Q: The starting design is an antibody Fv aimed at bacteriohemerythrin from Dechloromonas.

Target: MTEQVVVPLTGIEEIDQQHTQLVKCLDDLQDYIGSSYGFAAGFTALNTLMDYTRFHFAFEEQLLGQWNYPHLDNHIAEHKAIADDVAALWDGIEAGQEIDEKMVQTIRGWILDHIKAEDLQYANFLADSALP

Starting design: VH: EVQLQESGPSLVKPSQTLSLTCSVTGDFIRINLWSWIRKFPGNKLEYMGYILDPRRIYYHPSLKSRISITRDTSKNQYYLQLNSVTTEDTATYYCASFLGTVWGAGTTVTVSS VL: DIVLTQSPATLSVTPGDSVSLSCRASQSVHKYFHWYQQKSHESPRLLIKYASTRLSGIPSRFSGSGSGTDFTLSINSVETEDFGMYFCQQVYDDVLTFGGGTKLEIK

The predicted pose of the binder on its target:
């Protein structure tokens, strides 16, 4: 299933650029499914997504800390929950589990739901707080 | 960090079996995906194969009839066997992580009478 | 098998020059494509993964571009430490293959 993904803009340029790159990494992983790609292609796409997700989460946490976001602890907890879920999935792949459609959709859901629900919350706070 | 070291003979006679060991040190909490790559005289590289678990093993088609890659997780070691070698198998042999981010130092094997 | 053709086979340059190394695939590999460097007496070193993603610790003078069949590794202002062999690799197909290499040498 290939739904057109619309990620709401936060209004924070660097975050919106990183969200665009995350969606691209997710789309690359989705393109692996149902193709003649070898296992190496799928593994590379997944590893690239996971590396970029870690970078993005760290950037957000640093930014929100600089702005004294009042719900930072909750945001970090959501990041940790996703990281833990991804680590468990990675353990399965290293033990021989296939990279299949269900896995890709699970990862996609974790990341996109986080962006849509949690990242917009801090964007609204920062917009309200950015007045001179 | 993870470190890799190849070991085995530096000279093997034609028609014999080349046997190499890759010793892996560092964090082994997880099953890792490791590969064997060789570099011929003349600087040509060949990806020989990899192992993830007993069920996911890849061999280059040109080597499939005479290559075996195995592991012993209790020793943190991975093994390459190449049967019926010829002088054309003279190369530097590397073990490496699947993604190519970590490589051993390499071991040069000469196949000669 | 997917054949990777690197050109030129040898590239002679003076430190400070900017250079481009080419790799062409016999069929599309999309962006499932890597670049490696191997200096004399060293093991290969992954520079660029996924066509354009530079690994941590790789100097910013290295960059990769391209997708599909045509890929380029660019080195902006070559330093003396950059001389050696450069290999491309495709990871699209189950039969993993390398290019024949480009030797970057001092003029």
């Amino acid at each position: 299933m290939t739904e057109q993904v619309v990620v709401p803009l936060t209004g924070i340029e660097e975050i919106d650029q990183q969200h665009t790159q995350l969606v691209k990494c997710l789309d690359d992983l989705q393109d692996y499914i149902g193709s003649s790609y070898g296992f190496a292609a799928g593994f590379t796409a997944l590893n690239t997504l996971m590396d970029y997700t870690r970078f993005h989460f760290a950037f957000e946490e640093q930014l929100l800390g600089q702005w004294n976001y009042p719900h930072l602890d909750n945001h970090i907890a959501e990041h940790k929950a996703i990281a833990d879920d991804v680590a468990a999935l990675w353990d399965g792949i290293e033990a021989g589990q296939e990279i299949d459609e269900k896995m890709v959709q699970t990862i996609r859901g974790w990341i996109l739901d986080h962006i849509k629900a949690e990242d917009l919350q801090y964007a609204n706070f920062l917009a309200d707080s950015a007045l001179p | 960090e993870v470190q890799l070291q190849e070991s085995g003979p530096s000279l093997v006679k034609p028609s014999q079996t080349l046997s190499l060991t890759c010793s892996v040190t560092g964090d082994f909490i997880r099953i890792n995906l490791w590969s064997w790559i060789r570099k011929f005289p003349g600087n040509k590289l060949e990806y020989m194969g990899y192992i993830l678990d007993p069920r996911r093993i890849y061999y280059h088609p040109s080597l499939k009839s005479r290559i075996s890659i195995t592991r012993d997780t209790s020793k943190n070691q991975y093994y390459l066997q190449l049967n019926s070698v010829t002088t054309e198998d003279t190369a530097t042999y590397y073990c490496a992580s699947f993604l190519g981010t970590v490589w051993g130092a390499g071991t040069t094997v000469t196949v000669s009478s | 098998d997917i054949v990777l053709t690197q050109s030129p086979a040898t590239l002679s340059v003076t430190p400070g020059d900017s250079v481009s190394l080419s790799c062409r695939a016999s069929q599309s590999v999309h962006k499932y494509f890597h670049w490696y460097q191997q200096k004399s007496h060293e093991s290969p070193r992954l520079l660029i993964k996924y066509a354009s993603t530079r690994l941590s610790g790789i100097p910013s003078r290295f960059s990769g571009s391209g997708s599909g069949t045509d890929f380029t590794l660019s080195i902006n202002s070559v330093e003396t430490e950059d001389f050696g062999m450069y290999f491309c690799q495709q990871v699209y197909d189950d039969v993993l293959t390398f290019g024949g290499g480009t030797k970057l040498e001092i003029k």

How does it sit on the target?

A: All structures and binding changes here are a computer model's predictions, not laboratory observations. Residues are numbered sequentially along each chain, not by an antibody scheme.

The Fv covers a mostly helical surface and an adjoining loop. VH Leu33, Leu52, Phe98 and Leu99 gather around a hydrophobic patch formed by target Phe39, Ala40 and Phe43. VL His30, Tyr32 and Tyr92 lie against target Tyr37, while CDR-L3 hydrogen-bonds to the nearby target backbone. Salt bridges join VH Arg30 and Arg56 to target Asp91 and Glu98, and VL Lys31 and Lys49 to target Asp28 and Asp51.

Q: Each step is compared with the incumbent, the best design so far. What does VH Ile31→Arg do?

A: It is expected to hurt. This CDR-H1 isoleucine only grazes target Glu94. Arginine could in principle pair with that carboxylate, but the variant has no reliable predicted placement, so its contacts cannot explain the loss.

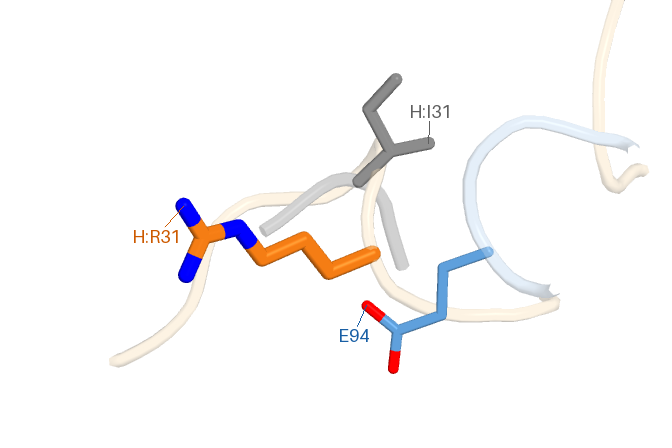
VH Ile31→Arg is overlaid on the earlier design's pose near target Glu94, with the old side chain gray, the new one orange and the target blue. Here and below, any dashes link polar atoms that lie close in one sampled model; the description keeps to bonds found in a majority of the models.

Q: What about VH Ile31→Leu + VH Leu52→Phe?

A: The pair underperforms in silico. VH Leu52, in CDR-H2, rests on target Phe39 and Glu94, and where the new side chains would lie is uncertain. A rigid ring may fit poorly there, though the altered branching at VH position 31 could also be responsible.

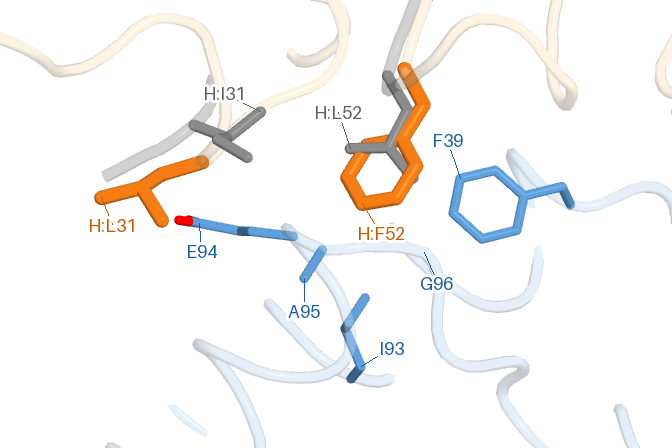
VH Ile31→Leu + VH Leu52→Phe is overlaid on the earlier pose, with target Phe39 and Ile93 through Gly96.

Q: And VH Arg30→Thr + VH Asp53→Asn?

A: This is expected to hurt badly, and no dependable complex emerges. Threonine cannot reproduce the salt bridge from VH Arg30 to target Asp91, which is a plausible cost. VH Asp53 only brushes target Ala95 and Gly96, but its share cannot be separated out.

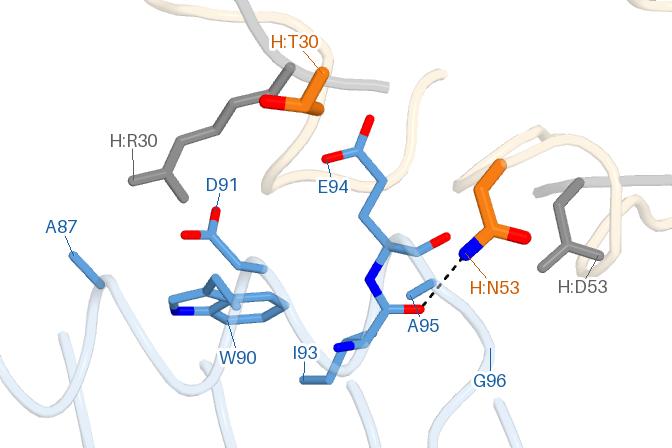
VH Arg30→Thr + VH Asp53→Asn is shown with target residues including Asp91, Glu94, Ala95 and Gly96.

Q: How does VH Leu33→Phe + VL Lys31→Leu fare?

A: It underperforms in silico by a wide margin. Replacing VL Lys31 removes a like charge near target Lys24, but also the salt bridge to target Asp28. In CDR-H1, phenylalanine may crowd target Phe39, where the leucine fits. With the binding mode unresolved, both explanations are inferences.

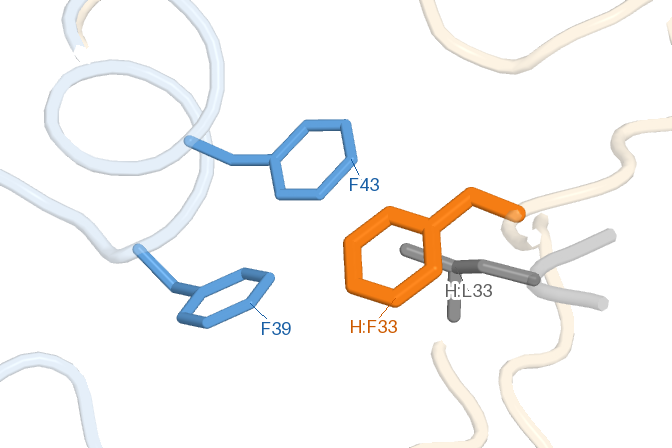
VH Leu33→Phe is shown beside target Phe39 and Phe43.

Q: What happens with VL His30→Met?

A: The mutation is expected to hurt. The CDR-L1 histidine lies against target Tyr37, and a flexible methionine may be a poorer partner for that ring. The variant's own contacts are too uncertain to confirm this.

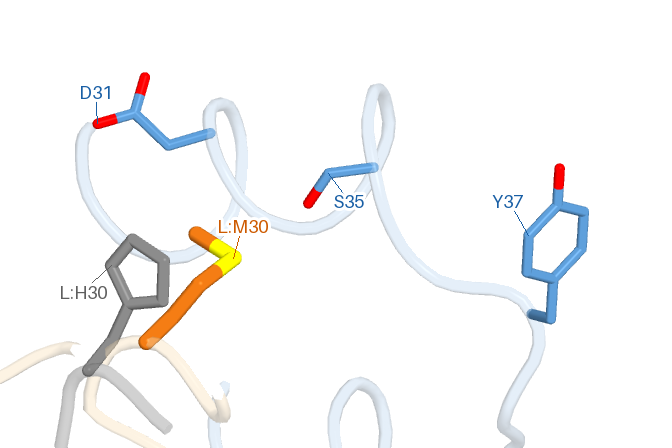
VL His30→Met is shown with target Asp31, Ser35 and Tyr37.

Q: And VH Arg56→Leu?

A: It underperforms in silico. This CDR-H2 arginine both leans on target Phe39 and pairs with target Glu98. Leucine offers hydrocarbon without the reach or charge, which may be the problem, although it cannot be placed with confidence.

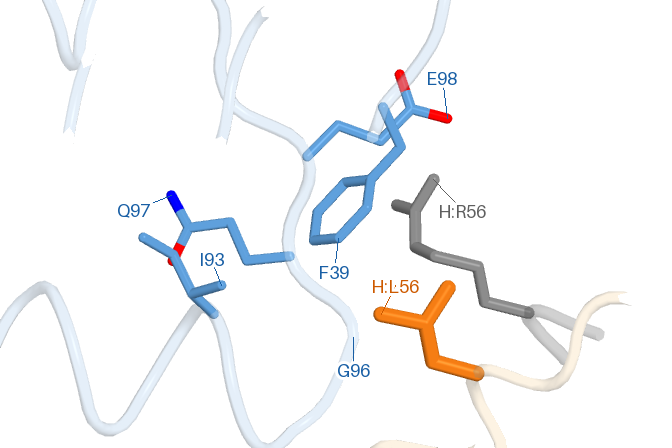
VH Arg56→Leu is shown with target Phe39, Ile93 and Gly96 through Glu98.

Q: What does VL Asp94→Gly do?

A: It is expected to hurt, so the starting design remains the incumbent. The aspartate hydrogen-bonds to the backbone of target Phe39. Glycine has no side chain to do so and may also loosen CDR-L3, but no trustworthy structure is available to check.

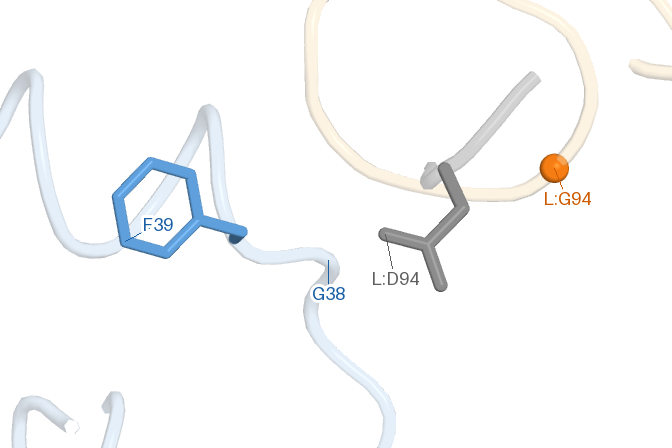
VL Asp94→Gly is overlaid on the earlier pose beside target Gly38 and Phe39.

Q: How about VH Thr101→Asp + VL Val91→Tyr?

A: This pair outperforms the start in silico and becomes the incumbent. VL Val91 makes a backbone hydrogen bond with target Ala41, whereas the tyrosine settles against target Ala40, Ala41 and Thr44. Such small residues plausibly leave room for a broad ring. VH position 101, in CDR-H3, has no lasting target contact before or after, but an indirect effect is possible, so neither mutation earns sole credit.

Other contacts shift too. VH Arg30 gains a salt bridge to target Glu94, and VH Ile31 gains a backbone hydrogen bond to that residue and contact with target Ile93. VH Leu52 leaves target Glu94, and VH Phe98 leaves target Ala40 and Phe43.

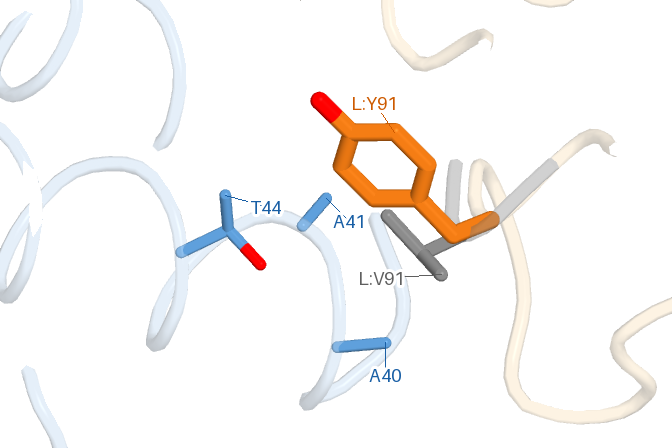
VL Val91→Tyr is shown with target Ala40, Ala41 and Thr44.

Q: On that background, what does VH Arg56→Asn do?

A: It is expected to hurt severely. In this incumbent, the arginine hydrogen-bonds to the backbone of target Ile93. Asparagine is polar but perhaps too short to reach, and the variant has no well-defined placement. Together with the leucine result, this suggests that both length and polarity matter here.

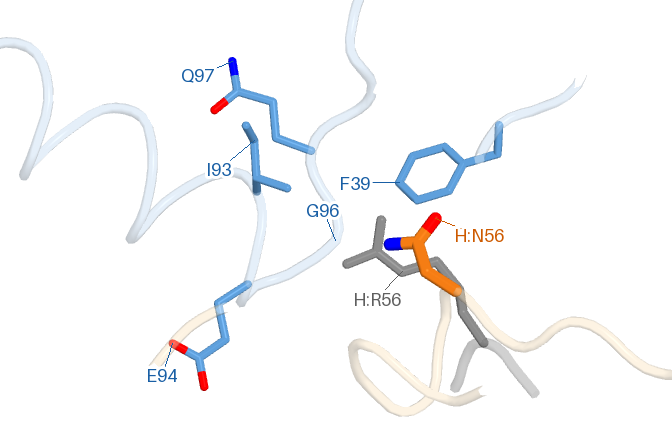
VH Arg56→Asn is shown with target Phe39, Ile93, Glu94, Gly96 and Gln97.

Q: And VH Leu99→Tyr?

A: This is expected to help, and it is carried forward. The CDR-H3 leucine touches target Phe43, Thr44 and Asn47. Tyrosine keeps those contacts, extends to target Asp51, and hydrogen-bonds to that residue and to the backbone of target Asn47 and Thr48. A ring tipped with a hydroxyl seems to suit a helix face that runs from hydrophobic to polar. The gain belongs to this mutation alone, and comes despite VH Arg30 losing its bridge to target Asp91.

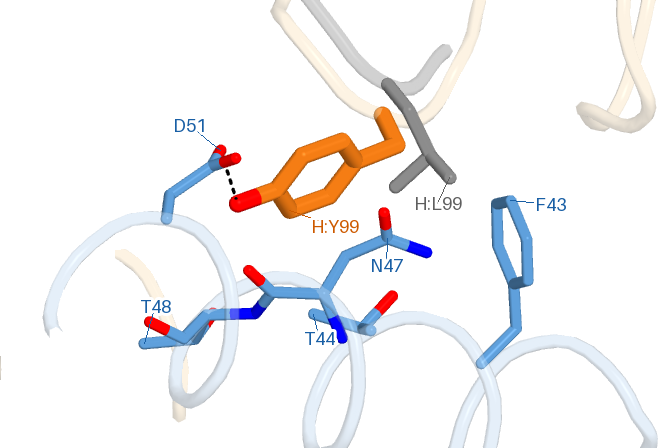
VH Leu99→Tyr is shown with target Phe43, Thr44, Asn47, Thr48 and Asp51.

Q: What comes of VH Ile31→Leu + VH Arg55→Lys?

A: The pair roughly ties in silico, so the incumbent stays. VH Ile31 now nestles among target Phe39, Phe43, Trp90, Ile93 and Glu94. Leucine gives up target Phe39 and the backbone hydrogen bond to target Glu94, but keeps the remaining packing, which may suffice. Neither residue at VH position 55 engages the target consistently.

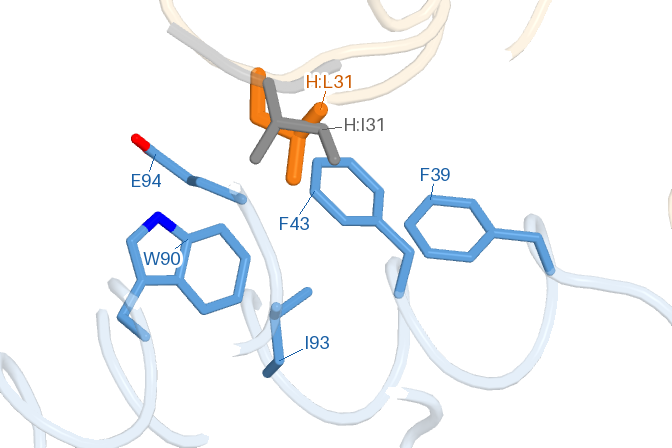
VH Ile31→Leu is shown among target Phe39, Phe43, Trp90, Ile93 and Glu94.

Q: And VH Asp53→Ser?

A: It is expected to make little difference and is not kept. The CDR-H2 aspartate skims target Glu94, while serine sits against it and hydrogen-bonds to its backbone. VH Arg55 picks up target Ala95, and VH Arg56 regains target Phe39 and Glu98. However, VH Ile31 loses target Phe39 and Ile93 and its bond to target Glu94, so gains and losses may cancel.

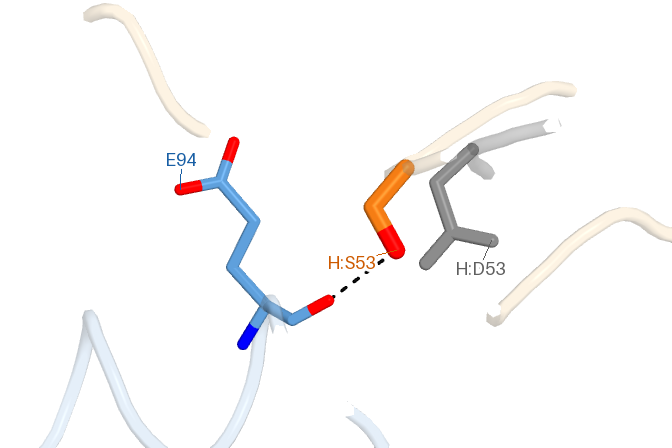
VH Asp53→Ser is shown beside target Glu94.

Q: How does VH Arg30→Asp + VL Tyr32→Phe do?

A: It underperforms the incumbent in silico. The charge reversal breaks the salt bridge to target Glu94 and leaves the aspartate without a steady partner. In CDR-L1, phenylalanine lacks the hydroxyl and loses the hydrogen bond to target Ser35. It keeps target Ala41 but trades target Ser36 for the target's own Tyr32. VH Ile31 also sheds contacts as CDR-H2 gains some. Either mutation could account for the decline.

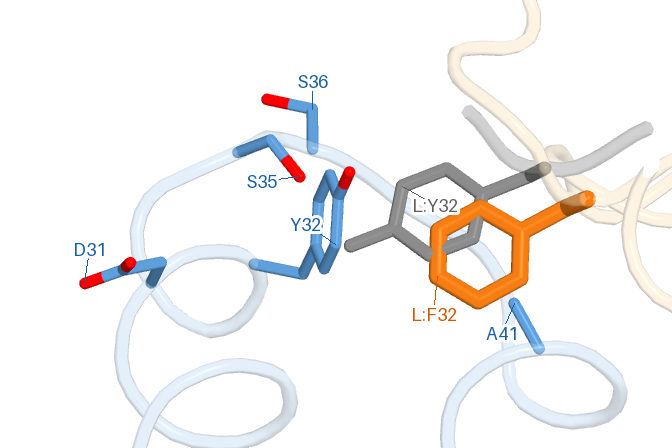
VL Tyr32→Phe is shown with target Asp31, Tyr32, Ser35, Ser36 and Ala41.

Q: What about VH Arg30→Tyr + VL Tyr91→Val?

A: This step is expected to hurt greatly. It removes both the charge that pairs with target Glu94 and the ring covering target Ala40, Ala41 and Thr44, and no convincing arrangement is predicted. Both losses may matter, but their effects cannot be told apart.

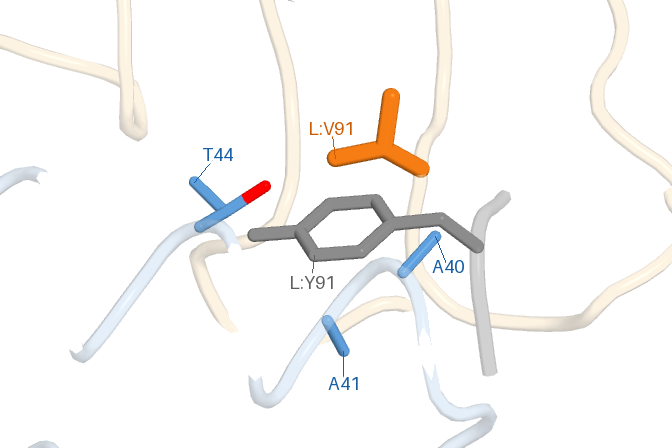
VL Tyr91→Val is shown with target Ala40, Ala41 and Thr44.

Q: Which design is best overall?

A: The one carrying VH Leu99→Tyr + VH Thr101→Asp + VL Val91→Tyr. It far outperforms the start in silico, with moderate confidence in its predicted interface.

Final design: VH: EVQLQESGPSLVKPSQTLSLTCSVTGDFIRINLWSWIRKFPGNKLEYMGYILDPRRIYYHPSLKSRISITRDTSKNQYYLQLNSVTTEDTATYYCASFYGDVWGAGTTVTVSS VL: DIVLTQSPATLSVTPGDSVSLSCRASQSVHKYFHWYQQKSHESPRLLIKYASTRLSGIPSRFSGSGSGTDFTLSINSVETEDFGMYFCQQYYDDVLTFGGGTKLEIK

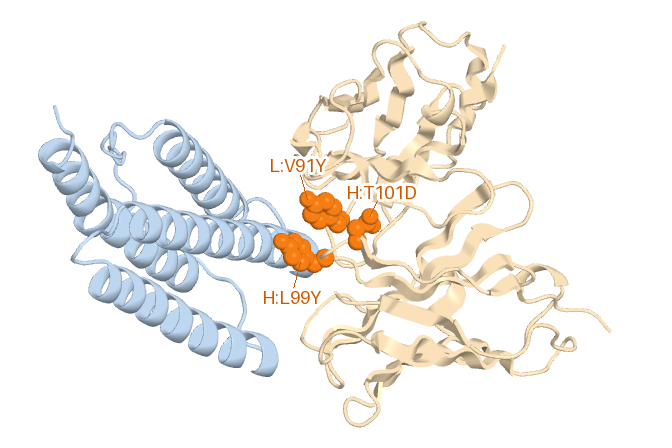
The whole final complex shows the target in pale blue and the binder in pale orange, with side chains that differ from the start as orange spheres.

Q: So what does this target want from a binder?

A: The predictions favor a hydrophobic center with polar anchors around it. VH Ile31, Leu33 and Leu52 cover the patch around target Phe39 and Phe43, with leucine apparently tolerated at VH position 31. Tyrosine at VH position 99 has the clearest support, combining packing with hydrogen bonds as far as target Asp51. VL Tyr91 covers the small residues nearby, though its benefit is seen only alongside VH Asp101.

At the edges, the predictions favor long, positive arginines at VH positions 30 and 56, near target Glu94 and Ile93. They also favor VL His30, Tyr32 and Asp94 along target Ser35 through Phe39, where VL Tyr92 adds backbone hydrogen bonds.

They argue against shortening VH Arg56, or placing arginine at VH position 31, methionine at VL position 30 or glycine at VL position 94. Replacing VH Arg30, or putting phenylalanine at VH positions 33 or 52 or VL position 32, also looks unfavorable, though that evidence comes only from paired mutations.